The surface that this nanobody came to cover, on a TfoX/Sxy family protein from Chitinophaga, was built mostly of strands and loops, with a smaller contribution from helices. It mixed aromatic and methionine side chains with several arginines and lysines. Nothing was measured in this work: every structure and every outcome was a computed prediction.

The target sequence, possibly a single domain of the protein, was: MSSLSLTDRLRQLLAGIPGIEEKKMFGRTAFKLDGKLCITAGGGKLMCRIDPAMHAAYLQEEGCSEMLMRSKPVKGYIYVDEAVMPTKKTLERWVNLSIAFTRTVKK

The starting nanobody was: QVQLVESGGGLVQAGGTLKLSCAASGSTSNIAGMAWYRQAPGKQRELVASIIGGVNIYYADSVKGRFTISKDNAENTLYLRMNSLKPEDTAVYYCKALSLTRYNDDEYWGQGTQVTVSS

Predicted complex (target, then binder):
């Protein structure tokens, strides 16, 4: 059980990772990796940039939902509810998936 | 590749109402979120309201209950309805868009529209 906000929990996990930059984005806290949007926190949810090939599979997991643009899903981006990430390990899984994918994105 | 044009600003008495519009053109299919910012003379630009994914709405505490953000996806237009305006709301209001693709995340700004609230 953590007394830290989701944003603070995320900030702690990302501390010391080379290339991470924290920015405010539309009332959310965004983390970029090597200049690319990687993960954000706000409103009790992560927004994770993940492998688009896994998008449909991740959406089947409890607490995951679509990020919509013009009423259509944005492939490769999902929301994950804080409630399904109560521990460091459960949060870290999503963080690592987002980092791994973001590192494959061309500049 | 996205152009944003704000309109609807003007001079209004305290307690009045204005509706701002931000028309988006260009590569609008990739717009994931849009926001209104404002900048008063001598101050930093601050976030006023935002909408991401069509459903995730944020308001700054100073405008909650008075301002309403909305988006017309068919017209690619962002709106800000401002009620109960105060002199403190006097600022240039800017539209911002976040464009997301599999490979890119880009931000775009409009040129702004002036709102002046007289006492």
């Amino acid at each position: 059980m953590s007394s830290l906000s989701l944003t603070d929990r995320l900030r702690q996990l990302l501390a010391g990772i080379p290339g991470i930059e924290e920015k405010k984005m539309f009332g959310r806290t965004a983390f970029k990796l090597d200049g690319k949007l990687c993960i954000t926190a706000g409103g009790g949810k992560l927004m994770c940039r993940i492998d688009p090939a896994m998008h449909a599979a991740y959406l089947q997991e409890e607490g995951c939902s679509e990020m919509l643009m013009r009423s259509k899903p944005v492939k490769g981006y999902i929301y994950v509810d804080e409630a399904v990430m109560p521990t460091k390990k459960t949060l870290e899984r999503w963080v690592n998936l987002s980092i791994a994918f973001t590192r494959t994105v061309k500049k | 590749q996205v152009q944003l044009v704000e309109s609807g600003g003007g001079l209004v008495q305290a307690g009045g109402t204005l509706k701002l519009s931000c028309a988006a053109s260009g590569s609008t299919s990739n717009i994931a979120g849009m926001a209104w910012y404002r900048q008063a003379p001598g101050k930093q630009r601050e976030l006023v309201a935002s909408i991401i994914g069509g459903v995730n709405i944020y308001y700054a505490d100073s405008v909650k209950g008075r301002f309403t953000i909305s988006k017309d996806n068919a017209e690619n237009t962002l709106y800000l309805r401002m009620n109960s305006l105060k002199p403190e709301d006097t600022a240039v209001y800017y539209c911002k868009a976040l464009s997301l693709t599999r490979y890119n995340d880009d931000e775009y700004w409009g040129q702004g529209t002036q709102v002046t609230v007289s006492s």

Each variant was made from the parent sequence, meaning the best design up to that point. The first carried Y58N in CDR2, replacing a tyrosine whose contacts were unknown because the starting nanobody could not be placed reliably on the target. Predicted affinity rose, and the variant became the parent sequence. The asparagine lay at the edge of the target's F26 and G27, a loop that may have accommodated a small amide more easily than an aromatic ring.

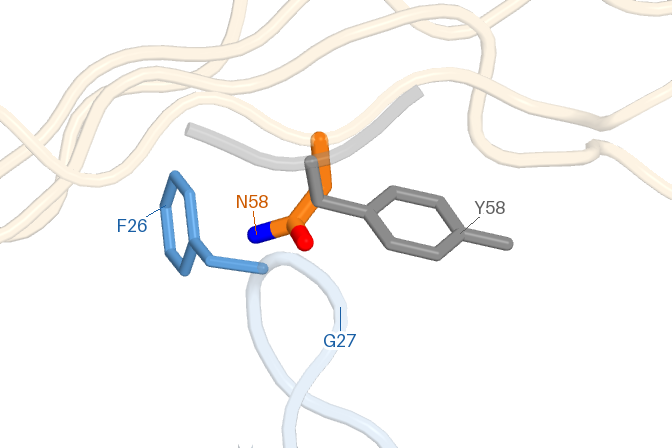
Y58N beside target F26 and G27, with the old side chain in gray, the new one in orange and target residues in blue. Dashes in these pictures mark polar contacts in a single prediction; the description keeps to bonds found in a majority of the models.

The mutation A35N changed a CDR1 alanine that rested against target F26. By the model, this variant was far less likely to bind, and it was dropped. It had no dependable binding position, probably because a larger, polar group suited neither the space nor the nonpolar character of the contact.

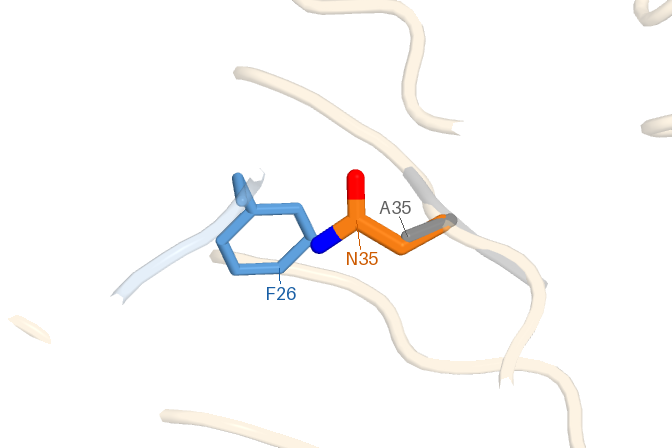
A35N laid onto the parent's pose, beside target F26.

In CDR3, K96R replaced a lysine that also lay against target F26. Predicted affinity was essentially unchanged, and the lysine was retained. The arginine kept the ring contact but came near the like charge of target K23, while binder I52 lost its contact with target M67. Either long side chain apparently served against the ring.

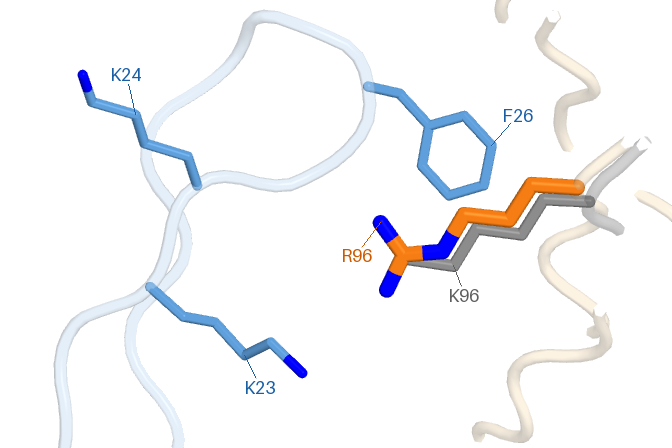
K96R with target K23, K24 and F26.

One variant combined L100A, R102A and D105L in CDR3. The leucine had touched target M67 and Y77, and the arginine had touched target P52 while forming a backbone hydrogen bond to target R49. The aspartate had made a salt bridge with that same R49, and lay against target L37, hydrogen bonding to its backbone. Predicted affinity fell sharply, so the parent sequence stood. No reliable complex emerged, and the likely costs of lost nonpolar surface and a lost charge pair could not be separated.

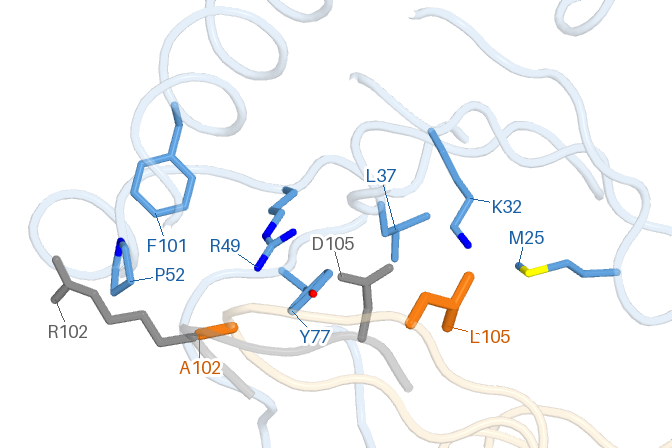
D105L and R102A among target residues including L37, R49, P52 and Y77.

R102K and N104K placed lysines at the binder position beside target P52 and at one that had only grazed target R49 and Y77. The model rated this variant less likely to bind, and it was set aside. Its placement was uncertain. Repulsion between the binder's new K104 and target R49 was one possible cause, though neither mutation was tested alone.

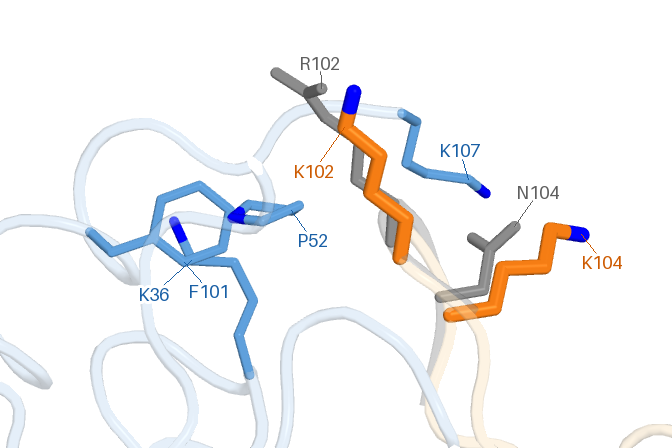
R102K and N104K with target K36, P52, F101 and K107.

D105K reversed the charge of the binder aspartate that linked target R49 and the backbone of target L37. Predicted affinity fell steeply, and the aspartate stayed. The nanobody no longer had a well-defined position. A lysine side chain cannot accept a hydrogen bond, and here it presumably also turned attraction to the arginine into repulsion.

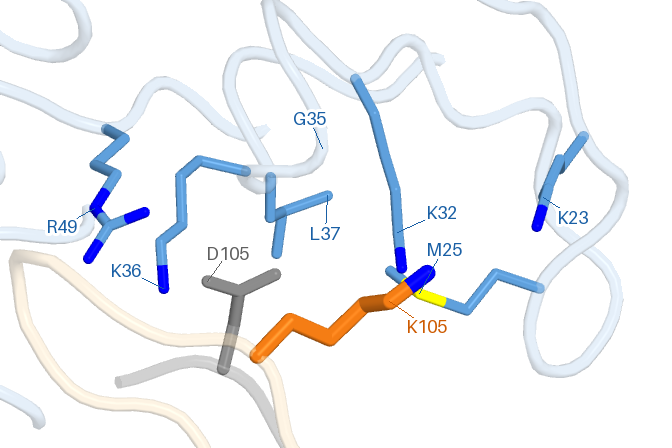
D105K laid onto the parent's pose, near target K32, K36, L37 and R49.

G53S in CDR2 was paired with R102P in CDR3. The glycine had brushed target M67, L68 and Y79, while the arginine had met target P52 and R49. This variant was far more likely to bind, by the model, and became the parent sequence. The serine lay against target L68 and hydrogen bonded to its backbone. The proline kept the backbone bond to target R49 and touched target P52 and K75, and binder Y103 gained contact with target F101. Proline restricts the backbone and may have steadied CDR3, but the gain belonged to the pair.

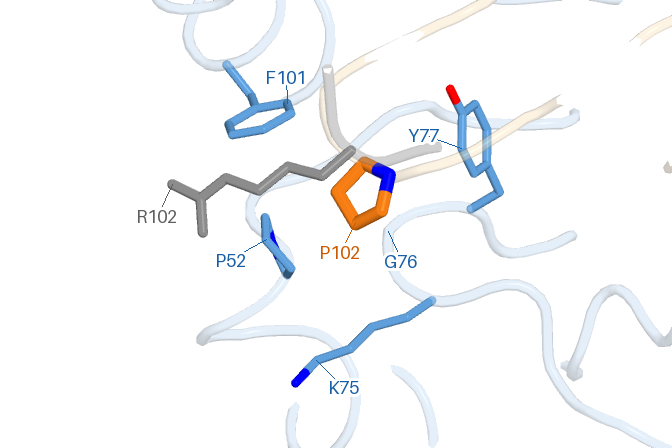
R102P with target P52, K75, G76, Y77 and F101.

G33D and L98I altered a CDR1 glycine at the fringe of target F26 and a CDR3 leucine seated against target M25 and F26. A large fall in predicted affinity followed, and neither was kept. The model found no convincing arrangement. A charge beside the phenyl ring could have been responsible, as could isoleucine's branching closer to the backbone.

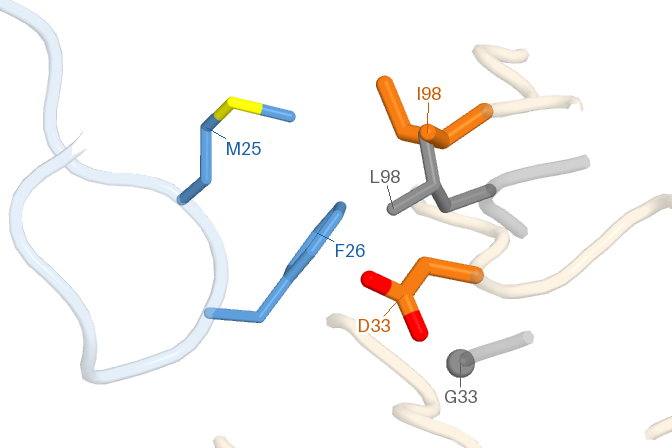
L98I and G33D beside target M25 and F26.

Another variant carried G33V, S50Y and D106F. Binder G33 had skirted target F26, binder S50 had touched that residue and hydrogen bonded to its backbone, and binder D106 had scarcely reached target K107. The model judged the variant much less likely to bind, and it was discarded. Without a trustworthy pose, crowding of target F26 by the valine and tyrosine remained only a plausible explanation.

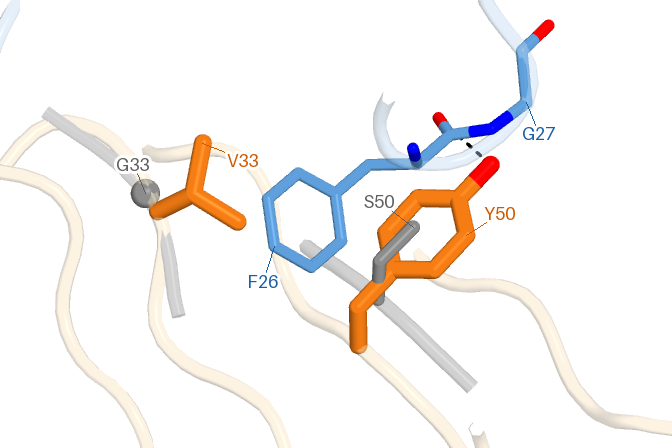
S50Y and G33V beside target F26 and G27.

D105F replaced the binder aspartate, which in this parent sequence bonded to the backbone of target L37 and formed salt bridges with target R49 and K107. Predicted affinity fell a long way, leaving the parent sequence in place. The complex could not be modelled with confidence. Since a neutral ring fared poorly, as lysine had, the aspartate's own polar bonds seemed to matter beyond merely avoiding repulsion.

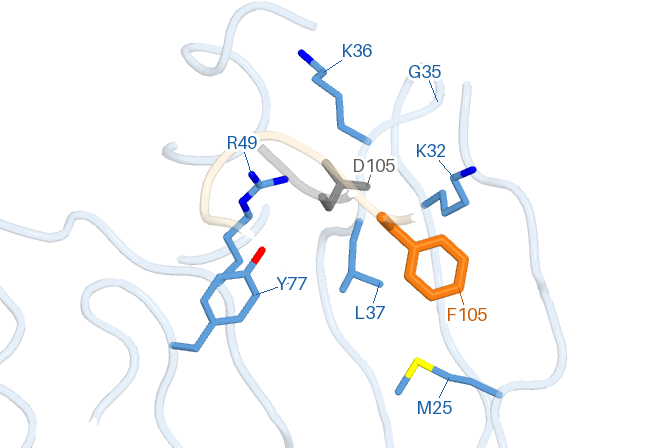
D105F among target residues including K36, L37, R49 and Y77.

S50A, S53G and N104S shortened three binder side chains. The serines had hydrogen bonded to the backbones of target F26 and L68, respectively, and the asparagine had lightly touched target R49 and Y77. Predicted affinity rose, and all three mutations were carried forward. The alanine still met target F26, while the restored glycine and the new serine made only glancing contacts. Elsewhere, binder Y37, G54 and N56 gained hydrogen bonds to the target's F26 backbone, L68 backbone and Y79, respectively. The smaller residues may have let the surfaces settle so that other groups took over the lost bonds.

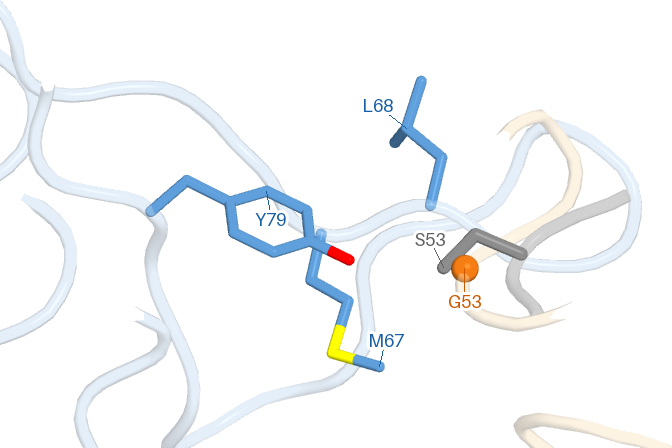
S53G with target M67, L68 and Y79.

L98M and E107L changed a CDR3 leucine resting on target F26 and a glutamate just within reach of target M25 and K32. By the model, binding was about as likely as before, and the parent sequence was kept. The methionine maintained the ring contact, and the new leucine met target M25 and F26. The contacts did not explain why this added packing brought no gain.

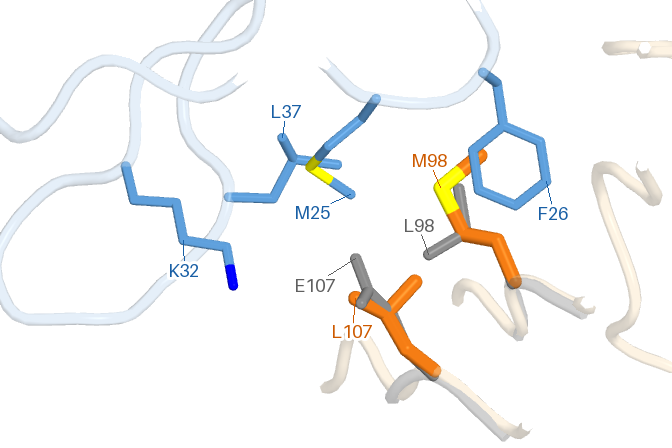
L98M and E107L with target M25, F26, K32 and L37.

T28S, I52T and L98K put a mutation in each CDR. The threonine had made a backbone hydrogen bond to target R70, the isoleucine had lain against target F26 and M67, and the leucine had also touched F26. Predicted affinity fell heavily, and the variant was abandoned. It lacked a settled pose, perhaps because two nonpolar partners of the phenyl ring had become polar or charged, although no mutation was isolated.

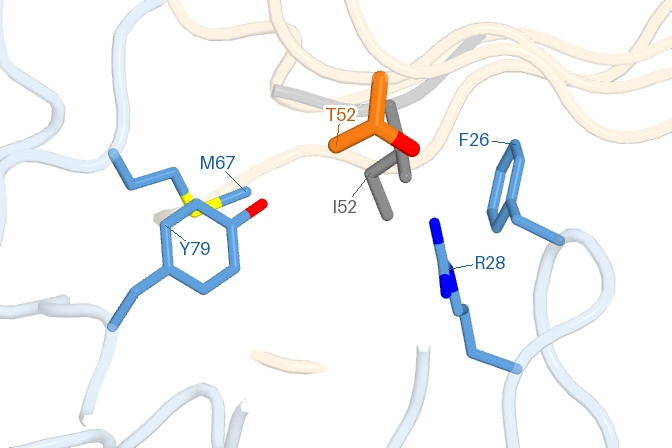
I52T laid onto the parent's pose, with target F26, R28, M67 and Y79.

N58Q lengthened the binder asparagine, which by then hydrogen bonded to the backbone of target F26. This made binding less likely, by the model, and the asparagine remained. The glutamine only skimmed target F26, G27 and R28, without the bond. Its extra methylene probably carried the amide out of position, in keeping with the earlier preference for asparagine over the larger tyrosine.

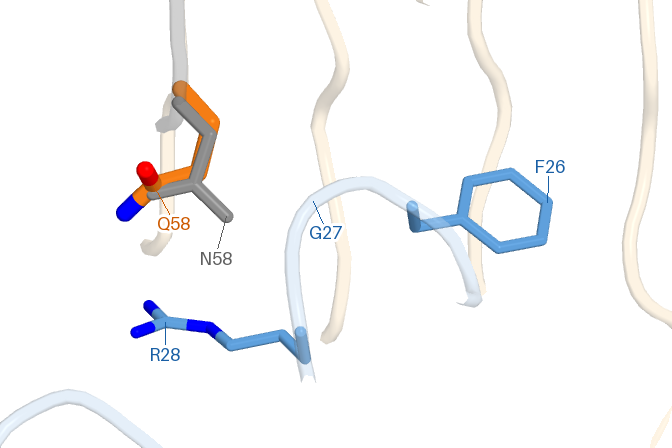
N58Q beside target F26, G27 and R28.

L98F exchanged the binder leucine adjoining target F26 for an aromatic residue. The fall in predicted affinity was large, and the leucine was retained. No credible pose was found. Aromatic rings often pack well together, but this space seemed to require a particular shape, which leucine or a flexible methionine could supply and a rigid ring could not.

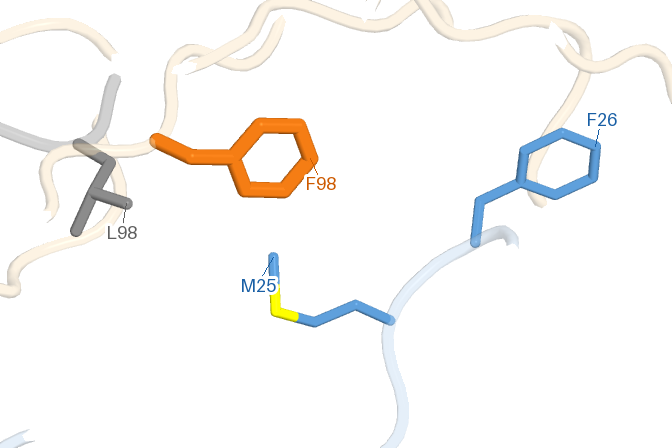
L98F beside target M25 and F26.

L100F, T101V and P102E rewrote a stretch of CDR3. The leucine had nestled among target M67, V74 and Y77, and the threonine had formed a backbone hydrogen bond to that tyrosine. The proline had touched target P52, K75 and G76, with a backbone bond to target R49. The variant was far less likely to bind in the model and was not pursued. Its contacts could not be assigned, but excess bulk at position 100 or a loss of loop rigidity may have contributed.

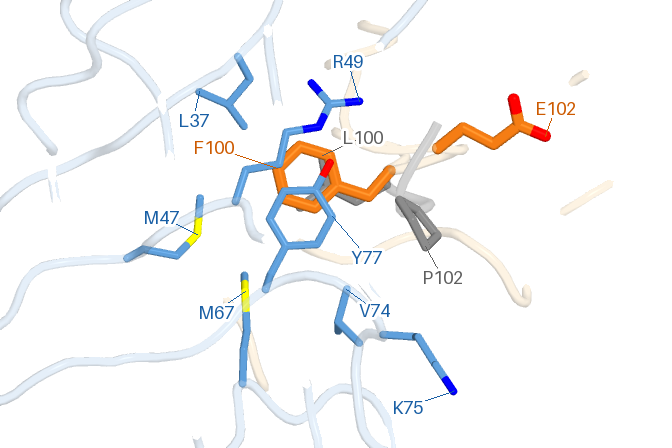
L100F and P102E laid onto the parent's pose, near target R49, M67, V74, K75 and Y77.

N58R and D105Q replaced the binder asparagine bonded to the backbone of target F26 and the aspartate that engaged target K36, L37 and R49. Predicted affinity fell markedly, and both mutations were rejected. The arginine touched target G27 and the glutamine touched target L37, but the former hydrogen bonds and the salt bridge were gone. Binder Y37 and G54 also lost their bonds to the target backbone, and binder L100 parted from target V74. Either mutation might have started this wider loosening.

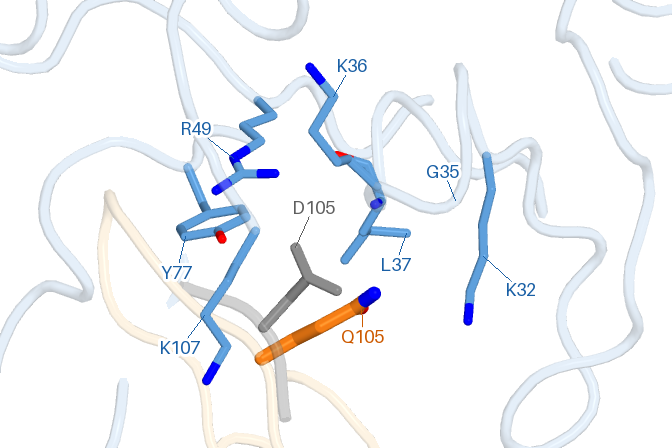
D105Q among target residues including K36, L37, R49 and K107.

N56E altered the CDR2 asparagine that hydrogen bonded to target Y79. By the model, the variant was more likely to bind, and it became the parent sequence. The glutamate lay along target R28 and formed a salt bridge with it, and binder I52 also gained contact with that arginine. On this basic surface, a charge pair was apparently worth more than the neutral hydrogen bond it replaced.

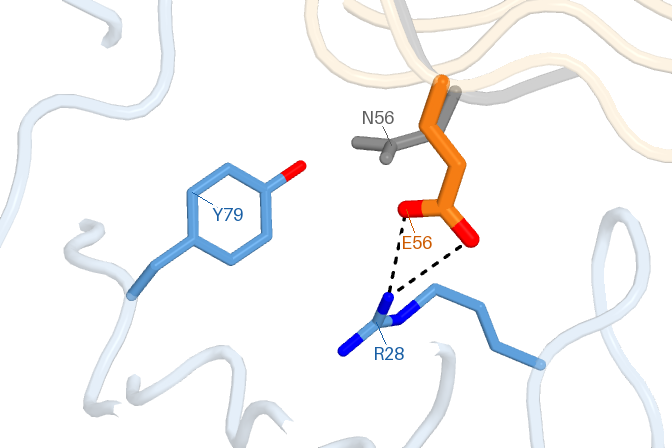
N56E with target R28 and Y79.

That variant was the best overall, with a confidently modelled interface and a predicted affinity far above that of the starting nanobody. It carried S50A, N56E, Y58N, R102P and N104S, position 53 having returned to glycine.

Its sequence was: QVQLVESGGGLVQAGGTLKLSCAASGSTSNIAGMAWYRQAPGKQRELVAAIIGGVEINYADSVKGRFTISKDNAENTLYLRMNSLKPEDTAVYYCKALSLTPYSDDEYWGQGTQVTVSS

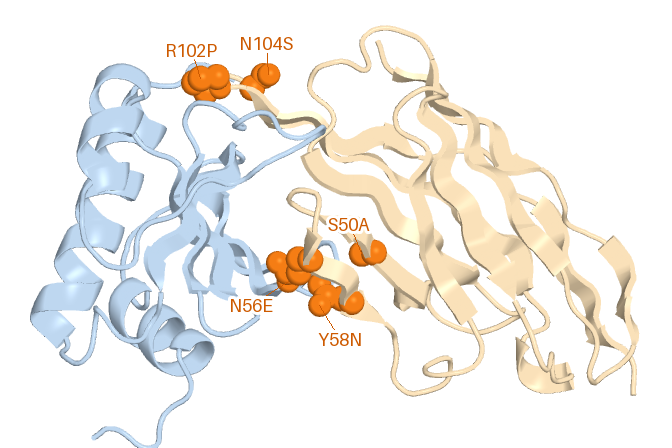
The whole final complex, with the target in pale blue, the binder in pale orange and side chains that differ from the start as orange spheres.

The predictions favored a binder that enclosed target F26 in a close-fitting, largely nonpolar pocket. Its lining comprised alanines at binder positions 35 and 50, isoleucine at 52, a long lysine or arginine at 96, and leucine or methionine at 98. Binder Y37 and a short amide at 58 held the backbone of the same target residue. Variants that brought more polarity or bulk to positions 33, 35, 50, 52 or 98 fared poorly, although only 35 and 98 were tested singly.

Beyond that pocket, the model favored acidic side chains opposite the target's arginines: glutamate at binder 56 for R28, and aspartate at binder 105 for R49 and the backbone of target L37. The preferred design also set leucine at 100 against target M67, V74 and Y77, proline at 102 against target P52, and tyrosine at 103 against target F101, though these positions were never varied alone. The clearest things to avoid, by these predictions, were crowding target F26, lengthening the binder's side chain at 58 and giving up its aspartate at 105.